# A minibinder interface on fluoroacetate dehalogenase

An arginine projects from a helix of fluoroacetate dehalogenase into a site that also offers acidic side chains, hydrophobic patches and a serine-rich loop. The starting design, a minibinder of 83 residues, meets this surface with its first and third helices. All structures and outcomes here come from computational prediction, and none is a laboratory measurement.

Target sequence: MTNLELFPDCAEKTFSYESSTGQVDISYLTGGSGPPLLLLHGFPQTKAIWHQVVPQLLAHFHVIIPDLRGYGHSSSVPSDATHLAYSKRAMAEDQIALMTHLGYRTFSVCGHDRGGRVAHRLALDYPDAVERLMVLDISPTYTMYEKTNKQFATGYWHWFFLIQPYPVPETLINSNPEFWLQQHMDRAGGVSIFDPLCWREYQASINNPAIVHAMCEDYRAAASIDLVHDQINLDENVKLTQPLRVLWGSKGIIETCFNPIADWKHFSHAEVDGRALHCGHYIPEEKPTEVVAEILSFFN

Starting binder: SRRKRRNKEIIREVRQIERQYNKVLLERFASGPDDPEERKRIRQELRKLLQQLEQMLKDNPDMSPEMRILIEELMIMIKRFAR

Predicted complex (target, then binder):
């Protein structure tokens, strides 16, 4: 299996449970020993993004690396016009259910892209379970929509394309999925930065119409119900209580259009620190050594 | 305004119900193999939360669309575990 080749010192398992939004099967990798560390991927990728980071973590952490619902080898949960099944709340439920199943009352989490948005909601909804939080290449969802301008919308046009009514984005992606994937991921140095086995996983995902639909639903939820959840939290002064580290790519849209430390401080009652890395959006694959160093120093 | 003050009171009550739901959900995930007594207790707790949400909809027919969405979303999620 491709995941066994990418993660030779991990085991691949499936966790199945009845969630508040339906039956879910979560494919995850597990390895190492020590404090539990949850690693979450984003769009349009899979848990494979962590393949260069994980080997150096196994001596320090029990690492748990799931595919998000609707992504990779996890099940595509049916959704409807409410988009509830792909709200960051529903997606965070999978993580707390998985970590509880593994016997952990507390754990730390690092999320990249959509995985960072899941991690943010996880830490808000289950504040006593999440000890420390790291997010890679995101500002808060609420902030990014609130500060939308021409520059942001041009650079991240997929945020506005993927939320169009079903079946518009699905039909267009499914008509030439590998071309769409190539154009989307070729931002700051081509696609050669991705291991060929990882690229195969990402191609398999974009060629699967059920996964394409789930990814659109992820964005539709972010543009609707997730913003309602975030607004209510802000109105009631419910913010992160865990230490937060933010890393972002100096060559990407977060650097250009946002101020991630200041943006995250508005969503936190606790310490927020972090820095830019000299890379694009795909931080775990572009700067794995630096990610390992930040994980070891922050979660130690 | 009186309407804004009432809306804030509704949001606070919904937040309390959400917190109770997350606590009960953690208890469900933390339990070992299926336990009929614990499952019955959880269903009873969830049904009480549903009754509270239903009453909030009845008592506040003029609530904002955003708050109605929040309550209805929560009811959908709770109903799945309350059956």
């Amino acid at each position: 299996m491709t995941n066994l080749e990418l993660f030779p010192d991990c085991a691949e398992k499936t966790f199945s449970y009845e969630s508040s939004t339906g039956q879910v099967d979560i494919s995850y990798l597990t390895g190492g020993s020590g404090p539990p560390l949850l690693l979450l991927h984003g769009f349009p990728q899979t848990k494979a993004i962590w393949h260069q980071v994980v080997p150096q973590l196994l001596a320090h952490f029990h690492v748990i690396i799931p595919d998000l619902r609707g992504y990779g080898h996890s099940s595509s949960v049916p959704s409807d016009a409410t988009h509830l099944a792909y709200s960051k709340r529903a997606m965070a439920e999978d993580q707390i259910a998985l970590m509880t199943h593994l016997g952990y009352r507390t754990f730390s989490v690092c999320g990249h892209d959509r995985g960072g948005r899941v991690a943010h909601r996880l830490a808000l909804d289950y504040p006593d379970a999440v000890e420390r939080l790291m997010v890679l290449d995101i500002s808060p969802t609420y902030t990014m929509y609130e500060k939308t301008n021409k520059q942001f919308a041009t650079g991240y046009w997929h945020w506005f394309f993927l939320i169009q009514p079903y079946p518009v984005p699905e039909t267009l992606i499914n008509s030439n999925p590998e071309f769409w994937l190539q154009q989307h991921m070729d931002r700051a140095g081509g696609v050669s930065i991705f291991d060929p086995l990882c690229w195969r996983e990402y191609q398999a995902s974009i060629n699967n119409p059920a996964i394409v639909h789930a990814m659109c639903e992820d964005y539709r939820a972010a543009a609707s119900i997730d913003l309602v959840h975030d607004q209510i939290n802000l109105d009631e002064n419910v913010k992160l209580t865990q230490p937060l580290r933010v890393l972002w790519g100096s060559k990407g849209i977060i650097e250009t259009c946002f101020n991630p430390i200041a943006d995250w401080k508005h969503f936190s009652h606790a310490e927020v620190d972090g820095r830019a890395l000299h890379c694009g959006h795909y931080i775990p694959e572009e700067k794995p050594t630096e990610v390992v160093a930040e994980i070891l120093s922050f979660f130690n | 305004s009186r309407r804004k003050r009432r809306n804030k009171e509704i949001i606070r009550e919904v937040r309390q119900i959400e917190r109770q739901y997350n606590k009960v959900l953690l208890e469900r995930f933390a339990s070992g193999p299926d336990d009929p007594e614990e499952r019955k207790r959880i269903r009873q707790e969830l049904r009480k939360l549903l009754q509270q949400l239903e009453q909030m909809l009845k008592d506040n027919p003029d609530m904002s669309p955003e708050m109605r969405i929040l309550i209805e979303e929560l009811m959908i999620m709770i109903k799945r575990f309350a059956r």

Each mutant is built on the running best, initially the starting design, and compared with it.

## The serine loop and target Arg89

With N22L and R80E together, predicted binding is weaker. In helix 1, binder Asn22 hydrogen bonds to the backbone of target Asp125, which a leucine side chain cannot do. In helix 3, binder Arg80 forms a salt bridge with target Glu18 and a hydrogen bond to the backbone of target Ser20. Glutamate loses both and brings like charges together. Either mutation could be responsible, and neither is kept.

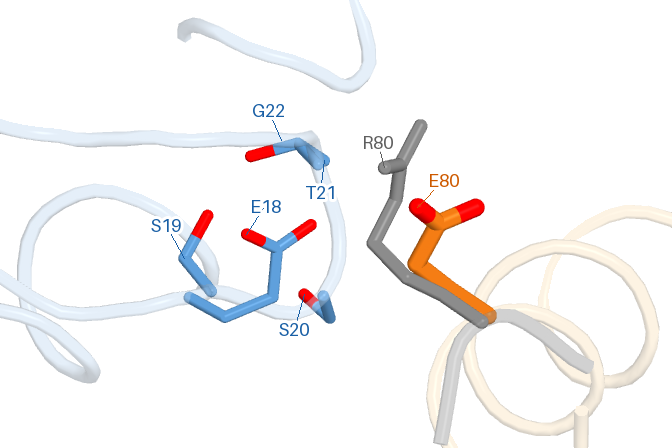
R80E beside target Glu18 through Gly22, with the old side chain in gray, the new one in orange and target residues in blue. These views use one predicted model apiece and draw its polar contacts as dashes; the text follows the consensus of the predictions, so the two can differ.

E18K makes the modelled interaction much weaker. The binder's own Glu18, in helix 1, forms a salt bridge with target Arg89. The lysine mutant cannot be placed reliably on the target, so its contacts are unknown, but repulsion between positive charges is a likely cause. The starting design remains the running best.

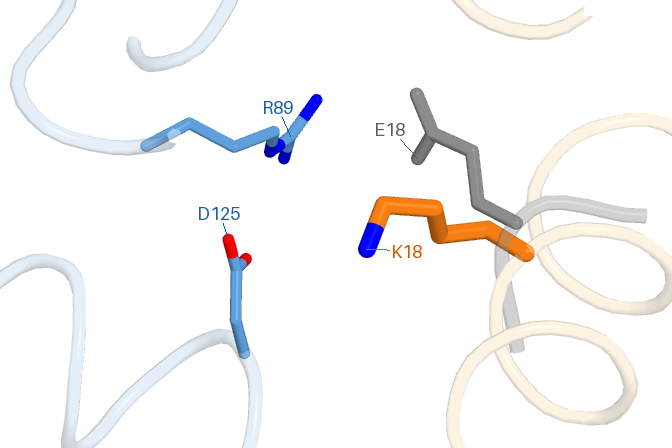
E18K with target Arg89 and Asp125.

## Target Glu93 and the hydrophobic patch beside it

L25K is expected to enhance affinity. Binder Leu25, in helix 1, rests against target Glu93 without answering its charge. Lysine preserves that contact while adding a salt bridge to Glu93 and a hydrogen bond to target Tyr126. Elsewhere, binder Tyr21 gains a hydrogen bond to target Ser20, and binder Arg80 loses its salt bridge and hydrogen bond. A long carbon chain with a positive tip appears to suit position 25, and this mutant becomes the running best.

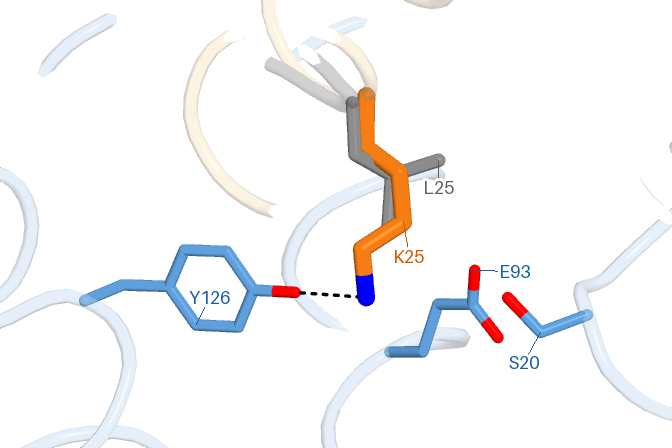
L25K with target Ser20, Glu93 and Tyr126.

When R15W, F29L, E73T and R80H are combined, the modelled interface improves. In helix 1, Trp15 keeps the arginine's contacts with target Ile232 and Glu236 and also reaches Val238. Binder Leu29 retains target Ala97 and Thr100 but gives up the phenylalanine's contacts with Tyr17, Glu93 and Ile96. In helix 3, Thr73 adds target Thr82 to the existing contacts with Leu84 and Ile225, while binder His80 touches only Ser20. Removing a charge beside nonpolar residues at position 73 may help, as may the broad tryptophan ring, but no mutation is isolated. All four are carried forward.

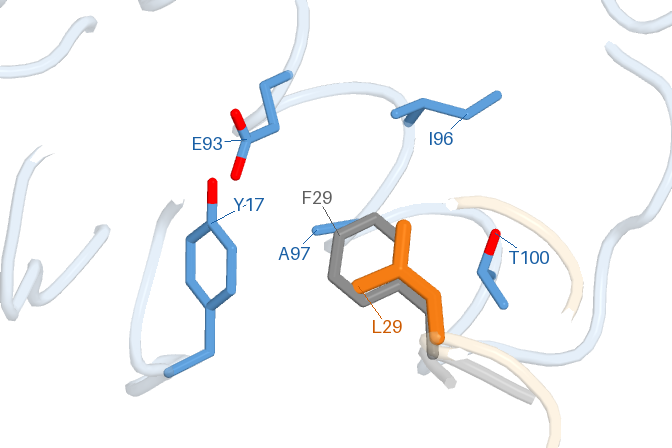
F29L with target Tyr17, Glu93, Ile96, Ala97 and Thr100.

Pairing I11R with L29Y weakens predicted binding. In helix 1, Arg11 trades the isoleucine's packing against target Ile232 and Glu236 for a salt bridge to Asp235. Binder Tyr29 reaches target Tyr17 and hydrogen bonds to Glu93, while binder Lys25 loses its salt bridge to that glutamate. The new polar contacts apparently do not repay the losses, and the pair is dropped.

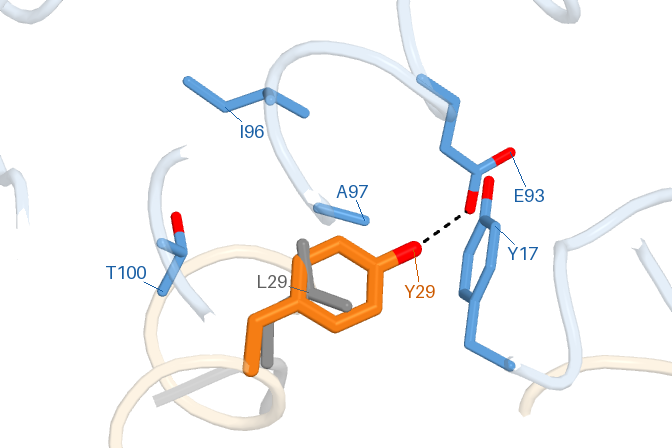
L29Y, from the mutant that includes I11R, with target Tyr17, Glu93, Ile96, Ala97 and Thr100.

With L29Y alone, the modelled interface deteriorates. Tyrosine covers more of the patch than leucine, adding target Tyr17, Glu93 and Ile96, yet its hydrogen bond to Glu93 again coincides with loss of the binder's Lys25 salt bridge. The hydroxyl may compete with the lysine, or the ring may fit less comfortably. Leu29 stays in the running best.

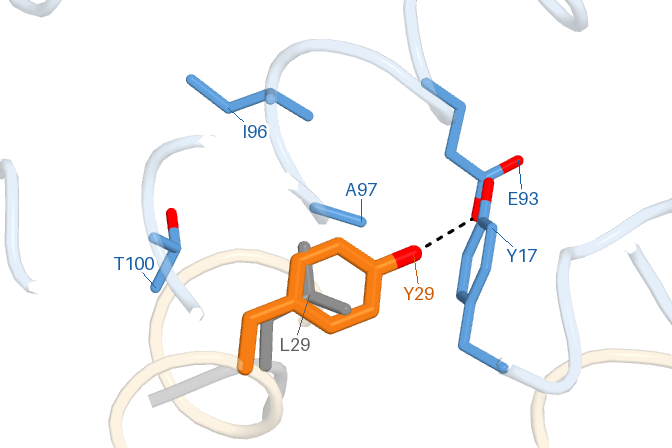
L29Y among target Tyr17, Glu93, Ile96, Ala97 and Thr100.

The combination of L29Y and M77Q is expected to reduce affinity. Binder Tyr29 again hydrogen bonds to target Glu93, but here the Lys25 salt bridge survives, so its loss cannot explain every tyrosine mutant. In helix 3, Met77 lies against target Ser20, Leu84 and Arg89, whereas glutamine only grazes Ser20, Thr21 and Leu84. Binder Thr73 and Ile76 also lose contact with target Ile225 and Leu84, respectively. Looser packing of helix 3 may contribute, and neither mutation is retained.

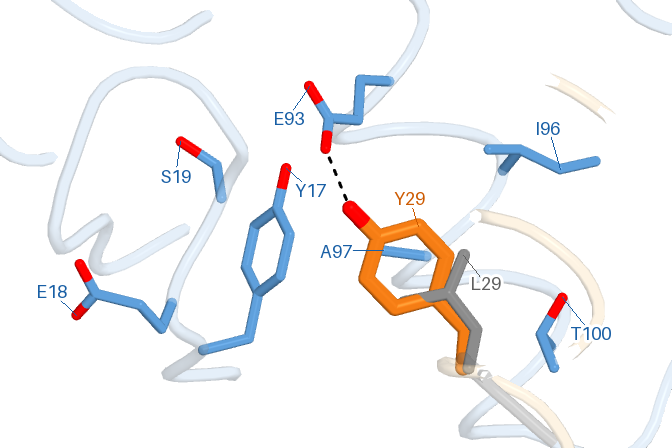
L29Y, from the mutant that includes M77Q, with target Tyr17 through Ser19, Glu93, Ile96, Ala97 and Thr100.

## Around target Arg89 and Tyr126

E18D leaves predicted binding essentially unchanged. The shorter aspartate still forms the salt bridge with target Arg89, although it sits near the like charge of target Asp125, and binder Asn22 loses its hydrogen bond to that residue's backbone. These changes seem to cost little overall. The running best keeps Glu18.

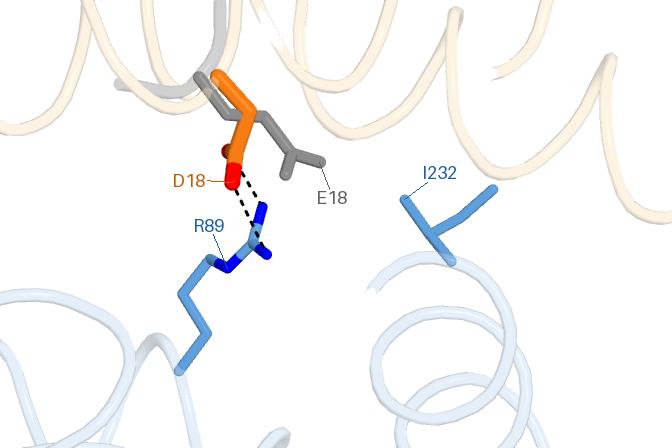
E18D with target Arg89 and Ile232.

In the mutant carrying E18Q, L26F, E66G and F81L, the modelled interaction gets far weaker. Binder Gln18 replaces the salt bridge to target Arg89 with a hydrogen bond and packing. Further along helix 1, Phe26 keeps target Ile96 but leaves Tyr126 for Arg105 and Ala129, and binder Lys25 loses its hydrogen bond to Tyr126. In helix 3, Gly66 gives up a marginal contact with target Val228, and binder Leu81 lacks the phenylalanine's contact with target Ser20. Glycine also tends to destabilize helices. These possible causes cannot be separated, and the mutant is set aside.

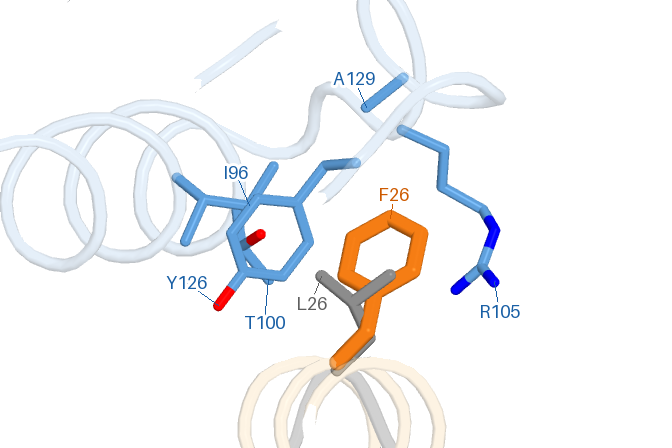
L26F with target Ile96, Thr100, Arg105, Tyr126 and Ala129.

## Target Ser20, Leu84 and Ile96

M77Q by itself is expected to reduce affinity sharply. Glutamine keeps the methionine's contact with target Ser20 but loses Leu84 and Arg89, and binder Thr73 parts from target Ile225. A flexible, nonpolar side chain probably fills this space better than an amide, which is costly to remove from water. The contacts do not explain why the penalty is larger here than alongside L29Y. Met77 is retained.

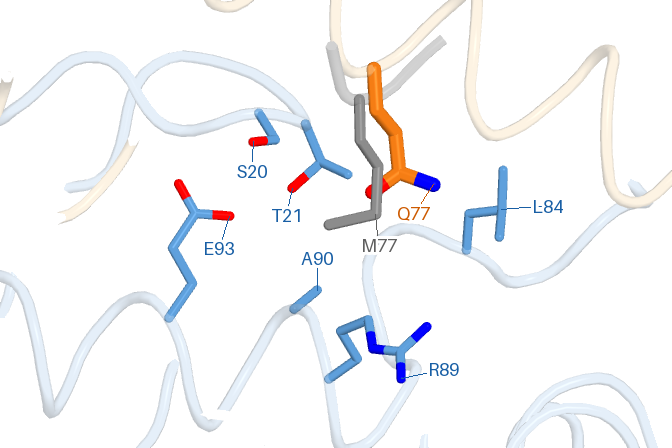
M77Q with target Ser20, Thr21, Leu84, Arg89, Ala90 and Glu93.

With L26I and F81A, the modelled interface deteriorates greatly. Binder Leu26 spans target Ile96 and Tyr126, whereas isoleucine, which branches nearer the backbone, reaches only Tyr126. Binder Ala81 scarcely meets target Ser20, where the phenylalanine ring rests in the running best. Lost packing at either position could account for the result, and both mutations are discarded.

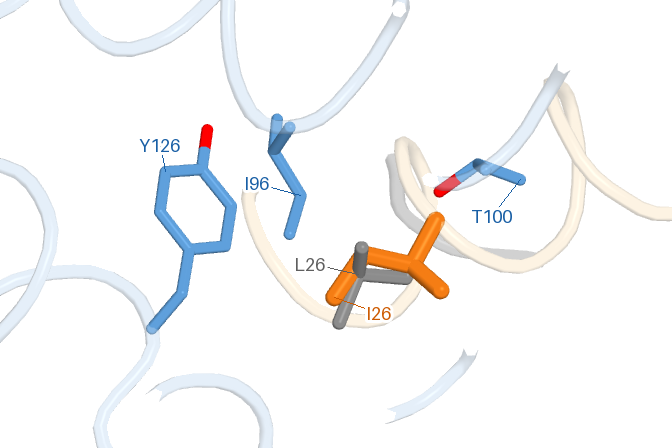
L26I with target Ile96, Thr100 and Tyr126.

R28H together with M77Q gives much weaker predicted binding. Position 28, in helix 1, has no lasting contact with the target as either residue. Binder Gln77 now touches target Ser20 and Leu84 and hydrogen bonds to Ser20, but lacks the methionine's contact with Arg89. The salt bridge from binder Lys25 to target Glu93 also disappears. Given its effect alone, M77Q is the likelier cause, and the running best is unchanged.

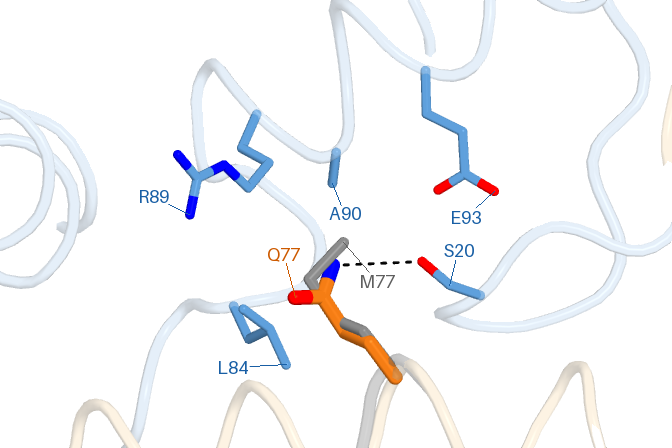
M77Q with target Ser20, Leu84, Arg89, Ala90 and Glu93.

## Target Arg89 and the helical stretch from Ile225 to Glu236

With W15V and E18Q, the modelled interaction gets stronger. Binder Val15 keeps target Glu236 but gives up the tryptophan's contacts with Ile232 and Val238. Binder Gln18 lies against target Arg89 and hydrogen bonds to it in place of the salt bridge, while binder Met77 loses contact with that arginine. The contacts offer no clear reason for the gain, and neither mutation can be credited alone. The result does suggest that Arg89 accepts a neutral partner, and that the earlier mutant containing E18Q suffers from its other mutations. This pair enters the running best.

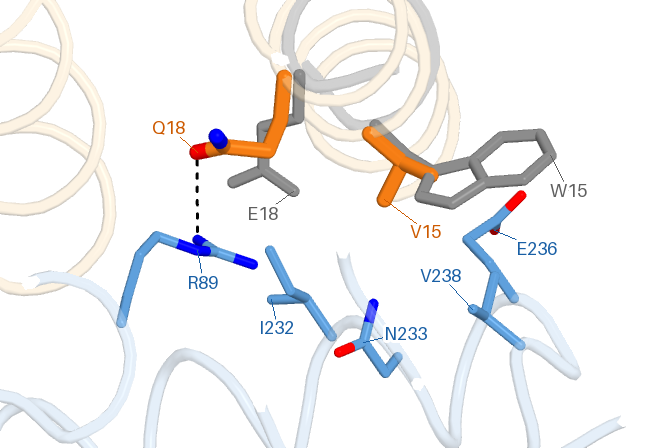
W15V and E18Q with target Arg89, Ile232, Asn233, Glu236 and Val238.

T73L weakens the modelled interaction. Binder Thr73, in helix 3, touches target Thr82, Leu84 and Ile225, while leucine keeps Thr82 and Leu84 but loses Ile225. A compact shape may matter more here than added hydrophobicity, and threonine stays.

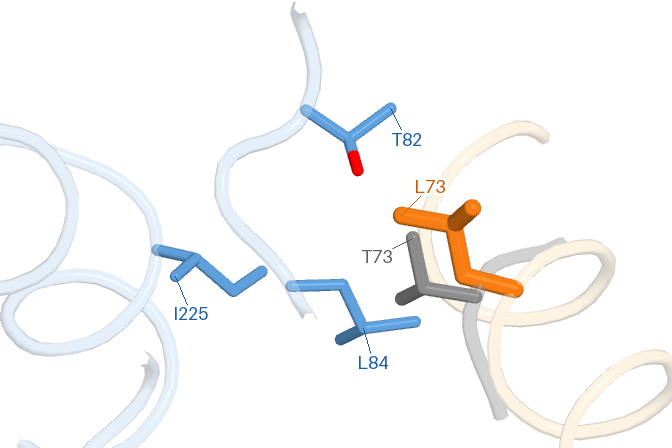
T73L with target Thr82, Leu84 and Ile225.

## The whole interface

The best design overall is the mutant that introduces W15V and E18Q. Relative to the start it carries R15V, E18Q, L25K, F29L, E73T and R80H. Its predicted binding is far stronger, and its interface is modelled with confidence.

Final binder: SRRKRRNKEIIREVVQIQRQYNKVKLERLASGPDDPEERKRIRQELRKLLQQLEQMLKDNPDMSPEMRILIETLMIMIKHFAR

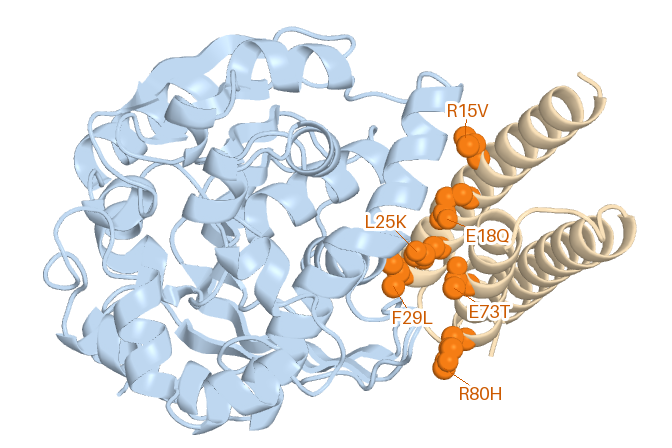
The final complex, with the target in pale blue, the binder in pale orange and side chains that differ from the start as orange spheres.

On binder helix 1, the predictions favor lysine at position 25 to link target Glu93 and Tyr126, and glutamine or an acidic residue at 18 to partner target Arg89. Leucines at 26 and 29 cover target Ile96, Tyr126, Ala97 and Thr100. Binder Tyr21 and Asn22 supply hydrogen bonds, while Ile11, Arg12 and Val15 meet target Glu236, though none of these five is tested alone.

On binder helix 3, the predictions favor nonpolar methionine at 77 against target Ser20 and Leu84, and compact threonine at 73 among target Thr82, Leu84 and Ile225. Binder Leu70 and Ile76 extend this hydrophobic face.

The predictions argue against lysine at binder position 18, tyrosine at 29, leucine at 73 and glutamine at 77. On the less direct evidence of combined mutations, they also discourage an acid at 80 and replacement of binder Asn22, Leu26 or Phe81.